# Nanobody mutations at the interface with an Acetobacter heavy metal sensor

The target was a periplasmic heavy metal sensor from Acetobacter, possibly one domain of it. The site combined a glycine-rich loop with helices bearing both hydrophobic and positively charged side chains.

Target sequence: MSRSSFLIAAMTVGALAVGQAHAQPPMGPHGCGHGGLPFLEGVNLTAKQKDSVKKIFKEGHEDMKALHKQEHDLHDQFEAIMLTPGKVDQAKLDALVTEQNALDAKENAAREATAVKVHDILTAEQISAAKDRHDRIRALQDQIHAIEHADSKGDE

Starting nanobody: EVQLVESGGGVVQPGRSLRLSCAASGFEIITSVMHWVRQAPGKGLEWIGNIGIPGDTLYNPSLKSLVTISRDDSTNTLYLQMNSLRAEDTAIYYCAREGKSDNYFKDSPGRIDSWGKGTLVTVSS

Predicted complex (target, then binder):
């Protein structure tokens, strides 16, 4: 075996294992959630746009910290109620559910605000290019899906 | 095309420090969560840490005192600083990009969608 075959085989196996398992590297205690904005894939940002995007994401992250703390506190209260002997106090649970729904709304509003701010930094040309890229990728994905469906179902 | 190219590996003596680089192309690194991961000979993948989109860092607790992750947005480059290297730090070191999640409004991690080819670090006396 040549040295090139060894390196190629190792990298191929690693890539296939990640793809096949849909596995992620072992997650540390961070367990971070995030979403990607559709118009940022493949976009070249100017230096000024990079600075603005970083500021917007940093501000959005700080807004989310306080909400996440409140959500953790709310979950602790839920656990306390559910670990109390006797019949569950439904009125207390209903209040917690109402509060959780209000937190969810605030989180969604914060994510919406961040998305709008980033979108509005981009030029109309950048957004149009992102749409064109998205549409081409979608069309290719539809073709792949059709092939995979035919293969998995035979002649269906 | 997204590409990640690590560099800076080599043979170093125990106790020394080393900085690894990961040159990114095809995307802006400030728009993605970026990770460092390593694999020692005969072992599984070990997560080292990440740098989030806002620039905040998180580390594997077992490595936190030994590593620092940073990025240079103007050169689109990710860095891993490693200090007080030990023989057990011998590994292939990879940088990786976290792709977008399925739902922007959910707090869930994305999947790794791009890996570098890795750079070998050998710590030996």

All structures and binding outcomes here were computed, and none was measured in an experiment.

At the start, the binder's CDR1 lay against target L40, L45 and the helix around K50, while CDR2 met target F57, K58 and H61. CDR3 reached from the glycine-rich loop to target R111. Each candidate was made from the working design, meaning the best so far, and every mutation was in the binder.

## The CDR3 tip

V33Q+D107Q was predicted to bind more weakly than the start. Binder D107 had formed a salt bridge with target R111 and a hydrogen bond with target H68, whereas V33 had no stable contact. Losing the charge may have mattered, but the candidate could not be placed reliably and neither mutation was tested alone.

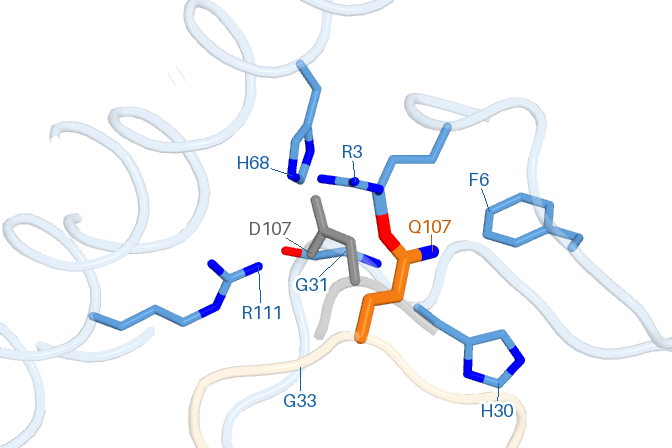
D107Q near target H68 and R111, with the old side chain gray, the new one orange and target residues blue. Only one of the repeated predictions is pictured each time, with dashes for its possible hydrogen bonds; the text follows the consensus of the predictions, so the two can differ.

Y104D+S108L was computed to be strongly unfavorable and gave no dependable binding geometry. The tyrosine had rested against target L37, R111 and A115 and hydrogen-bonded to the R111 backbone, while the serine only grazed target G33 and H34. A short, charged aspartate probably could not replace the ring, though the leucine may also have contributed.

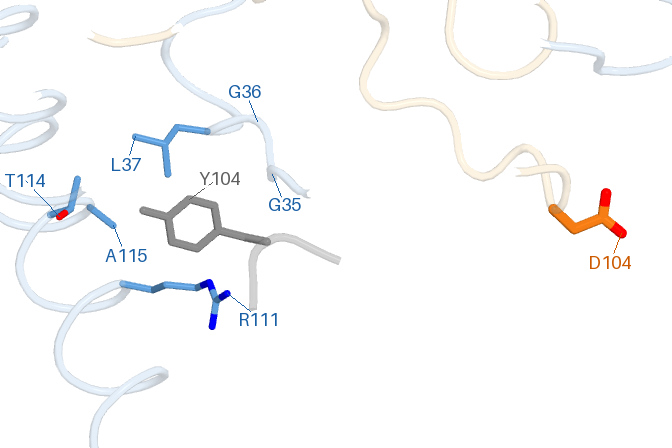
Y104D overlaid on the earlier pose, near target L37, R111 and A115.

Much weaker binding was predicted for F105Q+R111N. Binder F105 had lain against target N108, R111 and E112, while the binder's own R111 had no consistent partner. Loss of aromatic packing was a plausible cause, but the model of this complex was too uncertain to show it.

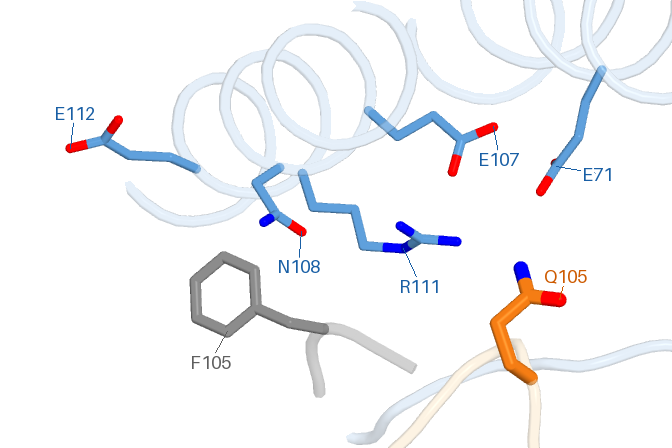
F105Q overlaid on the earlier pose, near target N108, R111 and E112.

## CDR1 and the body of CDR3

I30L+G99A was predicted to bind much more tightly and became the working design. Leucine kept the contacts with target K50 and V53 but lost K54, and position 99 traded a faint contact with target H34 for one with G35. The larger changes came elsewhere as the binder shifted. Its K100 gained packing against target L37 and L40 and a salt bridge with E41, while its Y104 and F105 gave up some contact with target R111. The better seating of K100 may explain the gain, which could not be assigned to either mutation alone.

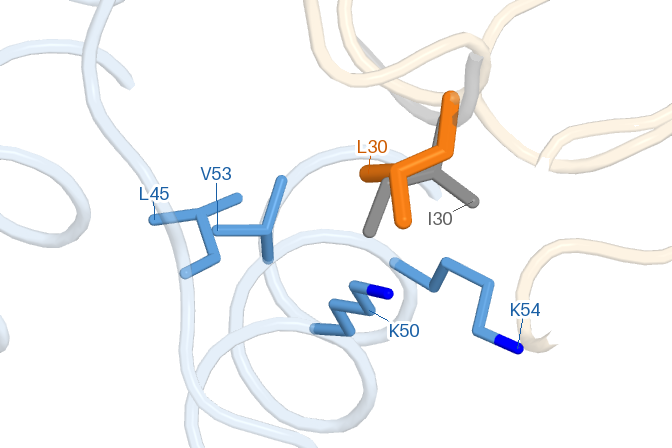
I30L beside target L45, K50, V53 and K54.

P109S left predicted binding about the same and was not kept. Proline's light contact with target H30 disappeared, and in the shifted complex binder D107 gained a backbone hydrogen bond with target G35. The loop did not appear to depend on proline's rigidity here.

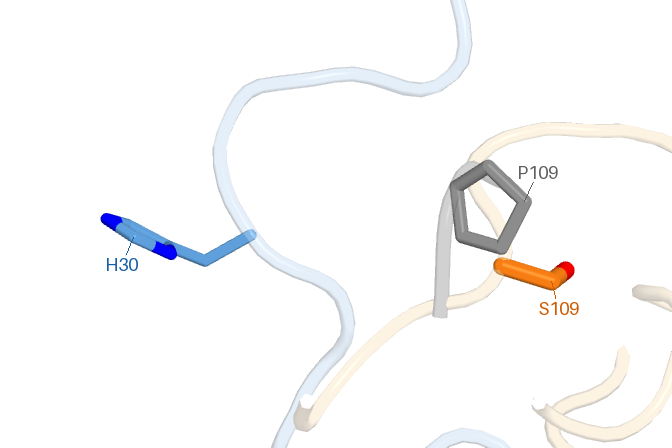
P109S beside target H30.

F105T was computed to be highly unfavorable, with no trustworthy placement on the target. Phenylalanine had contacted target N108 and made a backbone hydrogen bond to target R111. This single mutation suggested that the large ring mattered, either for packing or for a loop shape that a small, beta-branched threonine could not support.

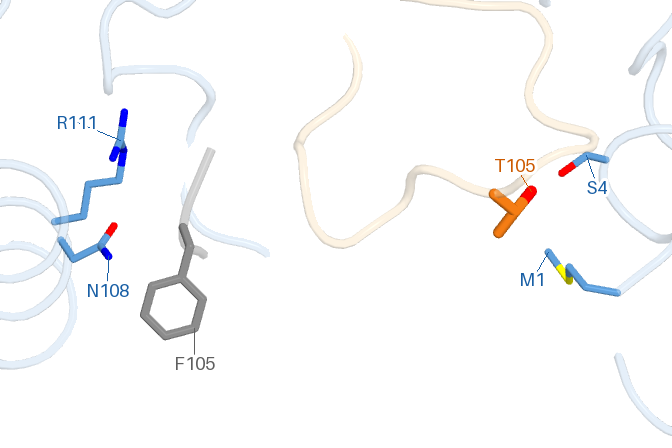
F105T overlaid on the earlier pose, near target N108 and R111.

The candidate T31I+I112L was predicted to bind far more weakly. Position 31 still met target L40, and L112 gained contact with target P25. However, the binder moved, losing hydrogen bonds from its E28 to target L45 and its D73 to target K50, along with K100's contact with target G36. The added hydrophobic contact apparently did not repay those losses.

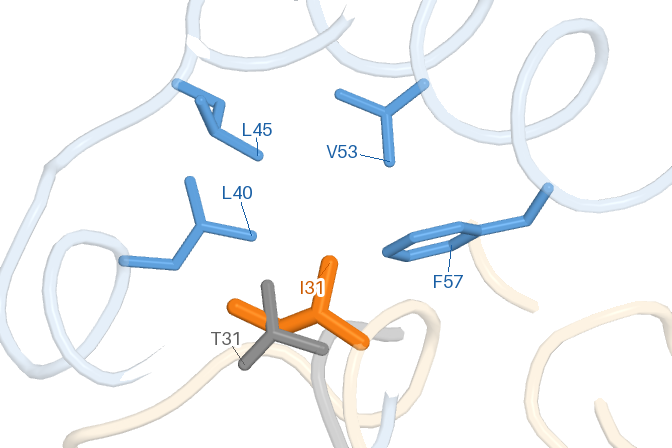
T31I among target L40, L45, V53 and F57.

R97Y+S108T was computed to be very unfavorable and left the binding mode unresolved. Binder R97 had paired with target E41, whereas S108 only skimmed target H30, G31 and G35. Neutral tyrosine cannot form that salt bridge, which made it the likelier cause, though an unproven one.

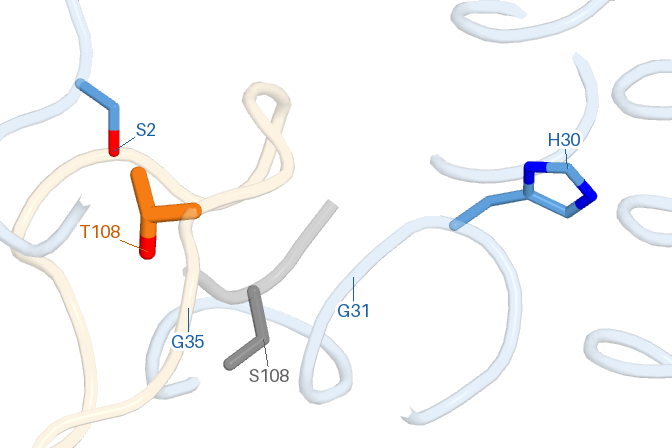
S108T near target H30, G31 and G35.

## Contacts with the helices and the glycine-rich loop

For P54I+D107N, the prediction was much weaker binding. Isoleucine retained proline's contacts with target F57, K58 and H61, but asparagine reduced the salt bridge with target R111 to a hydrogen bond. Binder Y104 and F105 regained contact with that arginine, while K100 left target L37 and L40 and Y104 left target P38. This partly undid the earlier shift, suggesting that contact around the target's loop was worth more than extra packing at its R111.

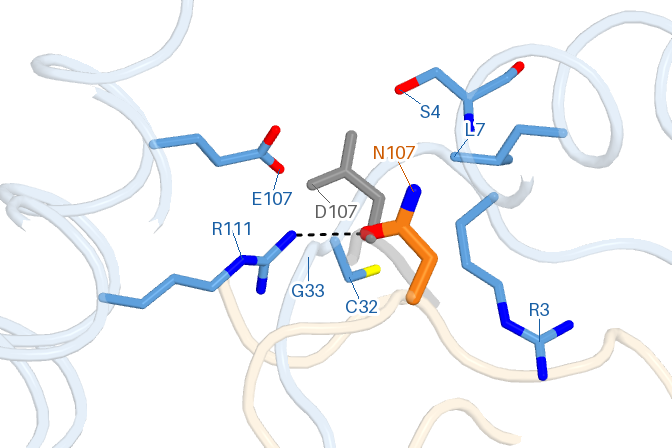
D107N near target C32, G33 and R111.

I112W+D113W was computed to be strongly unfavorable, and no convincing complex emerged. Neither original residue had a persistent target contact, so the contacts did not explain the result. Adjacent bulky tryptophans may have distorted the base of CDR3.

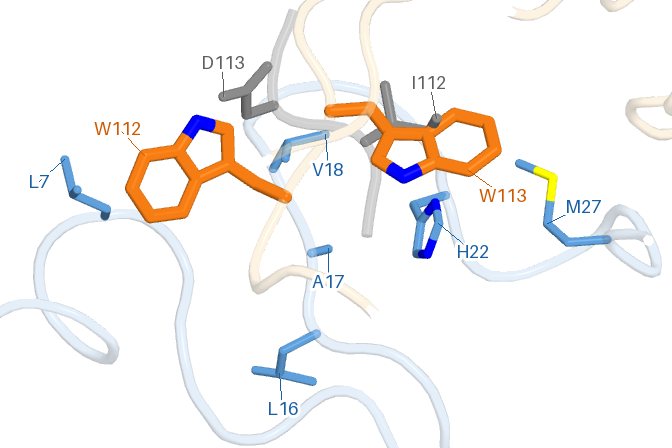
I112W+D113W overlaid on the earlier pose, near target L16, H22 and M27.

T31S alone was predicted to bind much more weakly. Threonine had sat against target L40, but serine only brushed L40 and G36, and binder K100 lost its packing with target G36, L37 and L40. Threonine's methyl group thus seemed to help seat the neighboring loop too. The larger isoleucine had also fared poorly, although alongside another mutation.

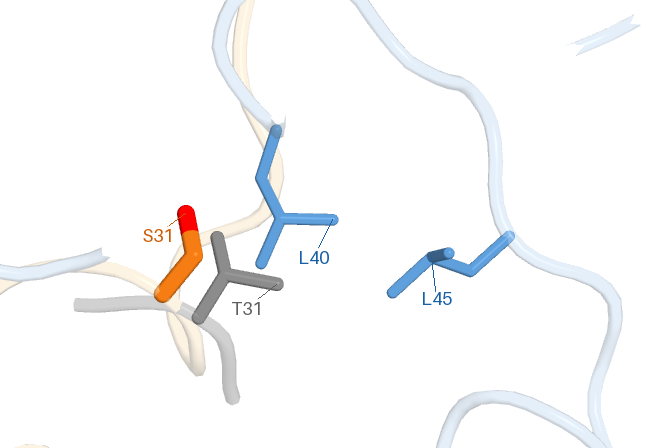
T31S beside target L40 and L45.

D107P was computed to be unfavorable. Proline still touched target R111, but the salt bridge and the contacts with target G31 and C32 were gone. Together with the glutamine and asparagine candidates, this pointed to a preference for negative charge, although proline also constrains the backbone.

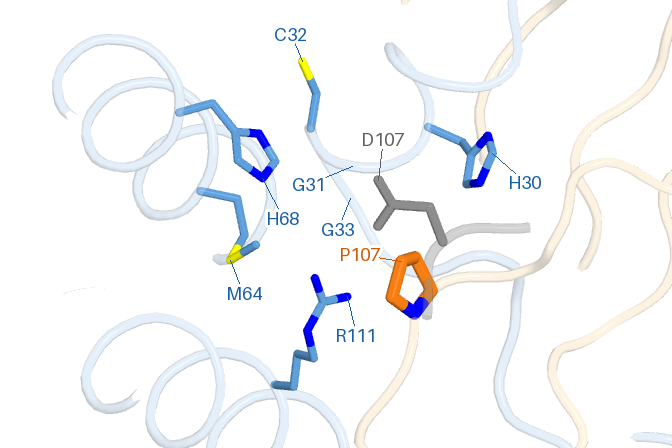
D107P near target G31, C32, H68 and R111.

L30I+S108N was predicted to bind more tightly and became the working design, with G99A retained. The restored isoleucine met target K50 and V53 just as leucine had. Where serine had made only glancing contacts, the new asparagine lay against target G35 and formed a backbone-to-backbone hydrogen bond with target G33. That closer fit plausibly outweighed the contact lost between binder F105 and target N108, though the mutations were not separated.

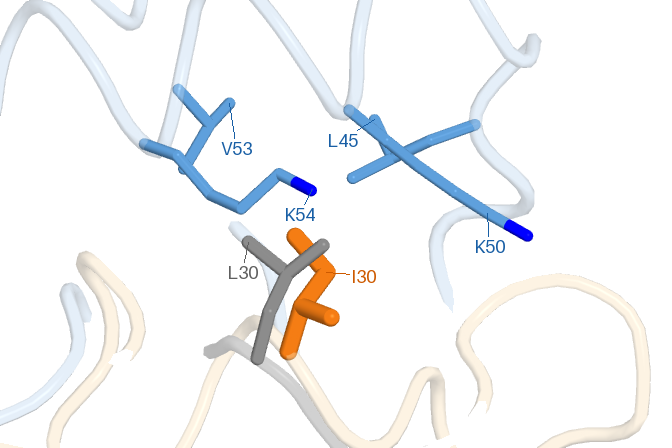
L30I beside target L45, K50, V53 and K54.

R97H+E98D was computed to be very unfavorable and could not be positioned with confidence. Binder R97 had supplied a salt bridge to target E41, while E98 scarcely reached target H30. Histidine is shorter than arginine and mostly neutral, so, like tyrosine earlier, it probably could not maintain the charge pair. An effect of E98D remained possible.

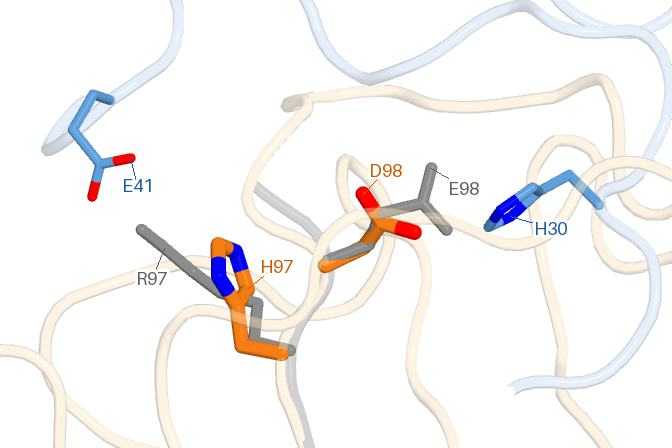
R97H+E98D overlaid on the earlier pose, near target H30 and E41.

Far weaker binding was predicted for F105R+K106T, again without a reliable complex. In the working design, F105 made only a backbone hydrogen bond to target R111, which K106 lightly touched. Arginine may have been repelled there, but the poor results with neutral replacements suggested that the phenyl ring also helped shape the loop.

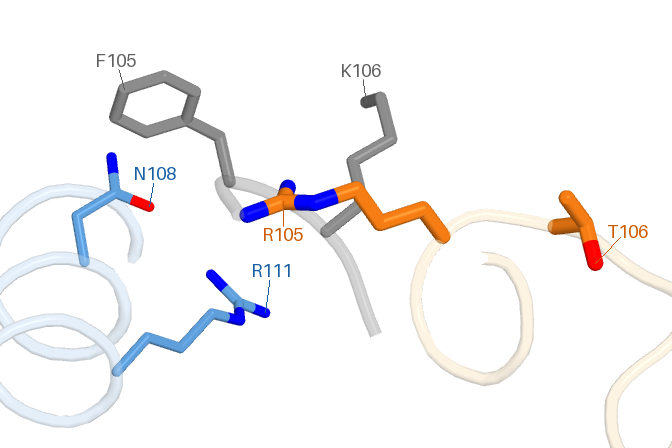
F105R+K106T overlaid on the earlier pose, near target N108 and R111.

## CDR2 and the flanks of CDR3

G52D was computed to be favorable and joined the working design. Glycine had made no lasting contact, whereas aspartate rested against target H61. The binder also shifted so that its D56 formed a salt bridge with target K58. The gain belonged to this one mutation and probably reflected both the direct contact and the neighboring charge pair.

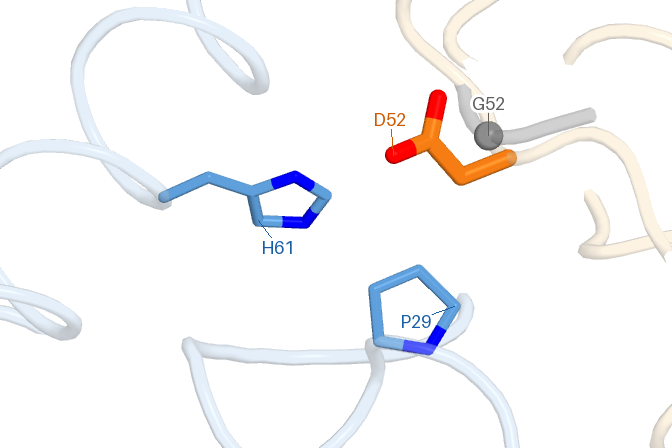
G52D beside target P29 and H61.

K106Y+I112K was predicted to bind more weakly. Position 106 stayed in marginal contact with target R111, and K112 replaced faint contacts with a hydrogen bond to the backbone of target A23. Binder W47 and F105 picked up target P25 and N108, respectively. However, binder D107 lost its hydrogen bond to target H68 and binder N108 left target G35, which may have cost more than the additions gave.

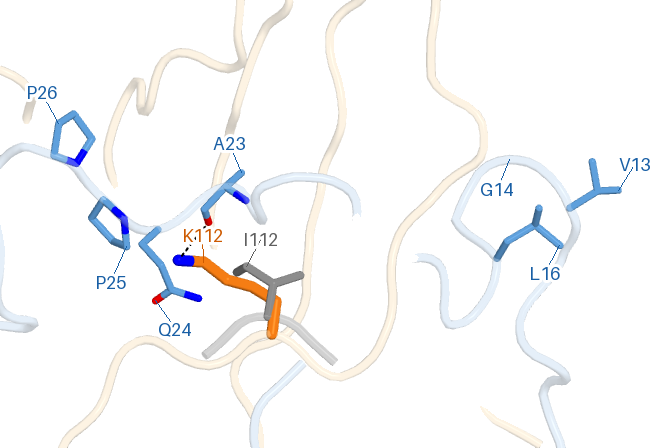
I112K near target V13, L16, A23 and P25.

P54Y+K100P was computed to be strongly unfavorable. Lysine had stretched along target G36, L37, P38 and L40 and paired with E41, whereas proline only grazed E41. Tyrosine kept target F57 and H61 but lost K58, and binder D56 lost its salt bridge too. New contacts elsewhere, including a backbone hydrogen bond from binder T31 to target G36, did not compensate. Removing the lysine looked most damaging, but either mutation could have contributed.

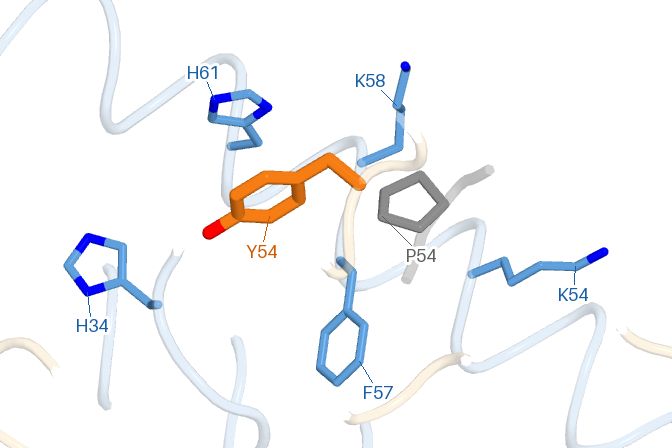
P54Y among target K54, F57, K58 and H61.

## The whole interface

The best design carried G52D+G99A+S108N, with position 30 back at isoleucine. It was predicted to bind much more tightly than the start, and its interface was modelled with confidence.

Final nanobody: EVQLVESGGGVVQPGRSLRLSCAASGFEIITSVMHWVRQAPGKGLEWIGNIDIPGDTLYNPSLKSLVTISRDDSTNTLYLQMNSLRAEDTAIYYCAREAKSDNYFKDNPGRIDSWGKGTLVTVSS

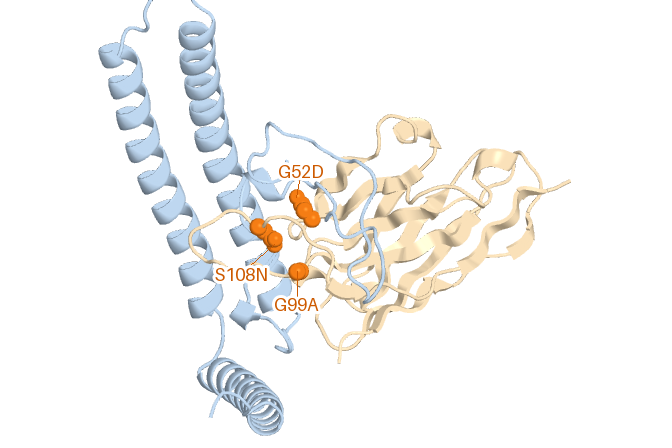
The final complex, with the target pale blue, the binder pale orange and side chains that differ from the start as orange spheres.

Around the target's glycine-rich loop, the predictions favored long, positive side chains at binder positions 97 and 100, both paired with target E41. The lysine's hydrocarbon stem also supplied packing, apparently helped by threonine at 31 against target L40. Binder Y104 covered target P38 and F39. Alanine at 99 and asparagine at 108 belonged to favorable pairs, though neither was tested alone.

Along the helices, the predictions favored acidic residues facing the target's positive charges: binder E28 with target K50, D73 with K54, D56 with K58, and D107 with R111. Nonpolar binder I30, I53 and P54 covered the stretch around target V53 and F57, aspartate at 52 met target H61, and phenylalanine was preferred at 105.

The changes to avoid, on these predictions, were trimming binder T31, replacing the aromatics at 104 and 105, removing charge at 97, 100 or 107, and crowding the base of CDR3, with the caution that several were seen only in pairs. New peripheral contacts generally did not pay when the binder lost its modelled hold on the glycine-rich loop.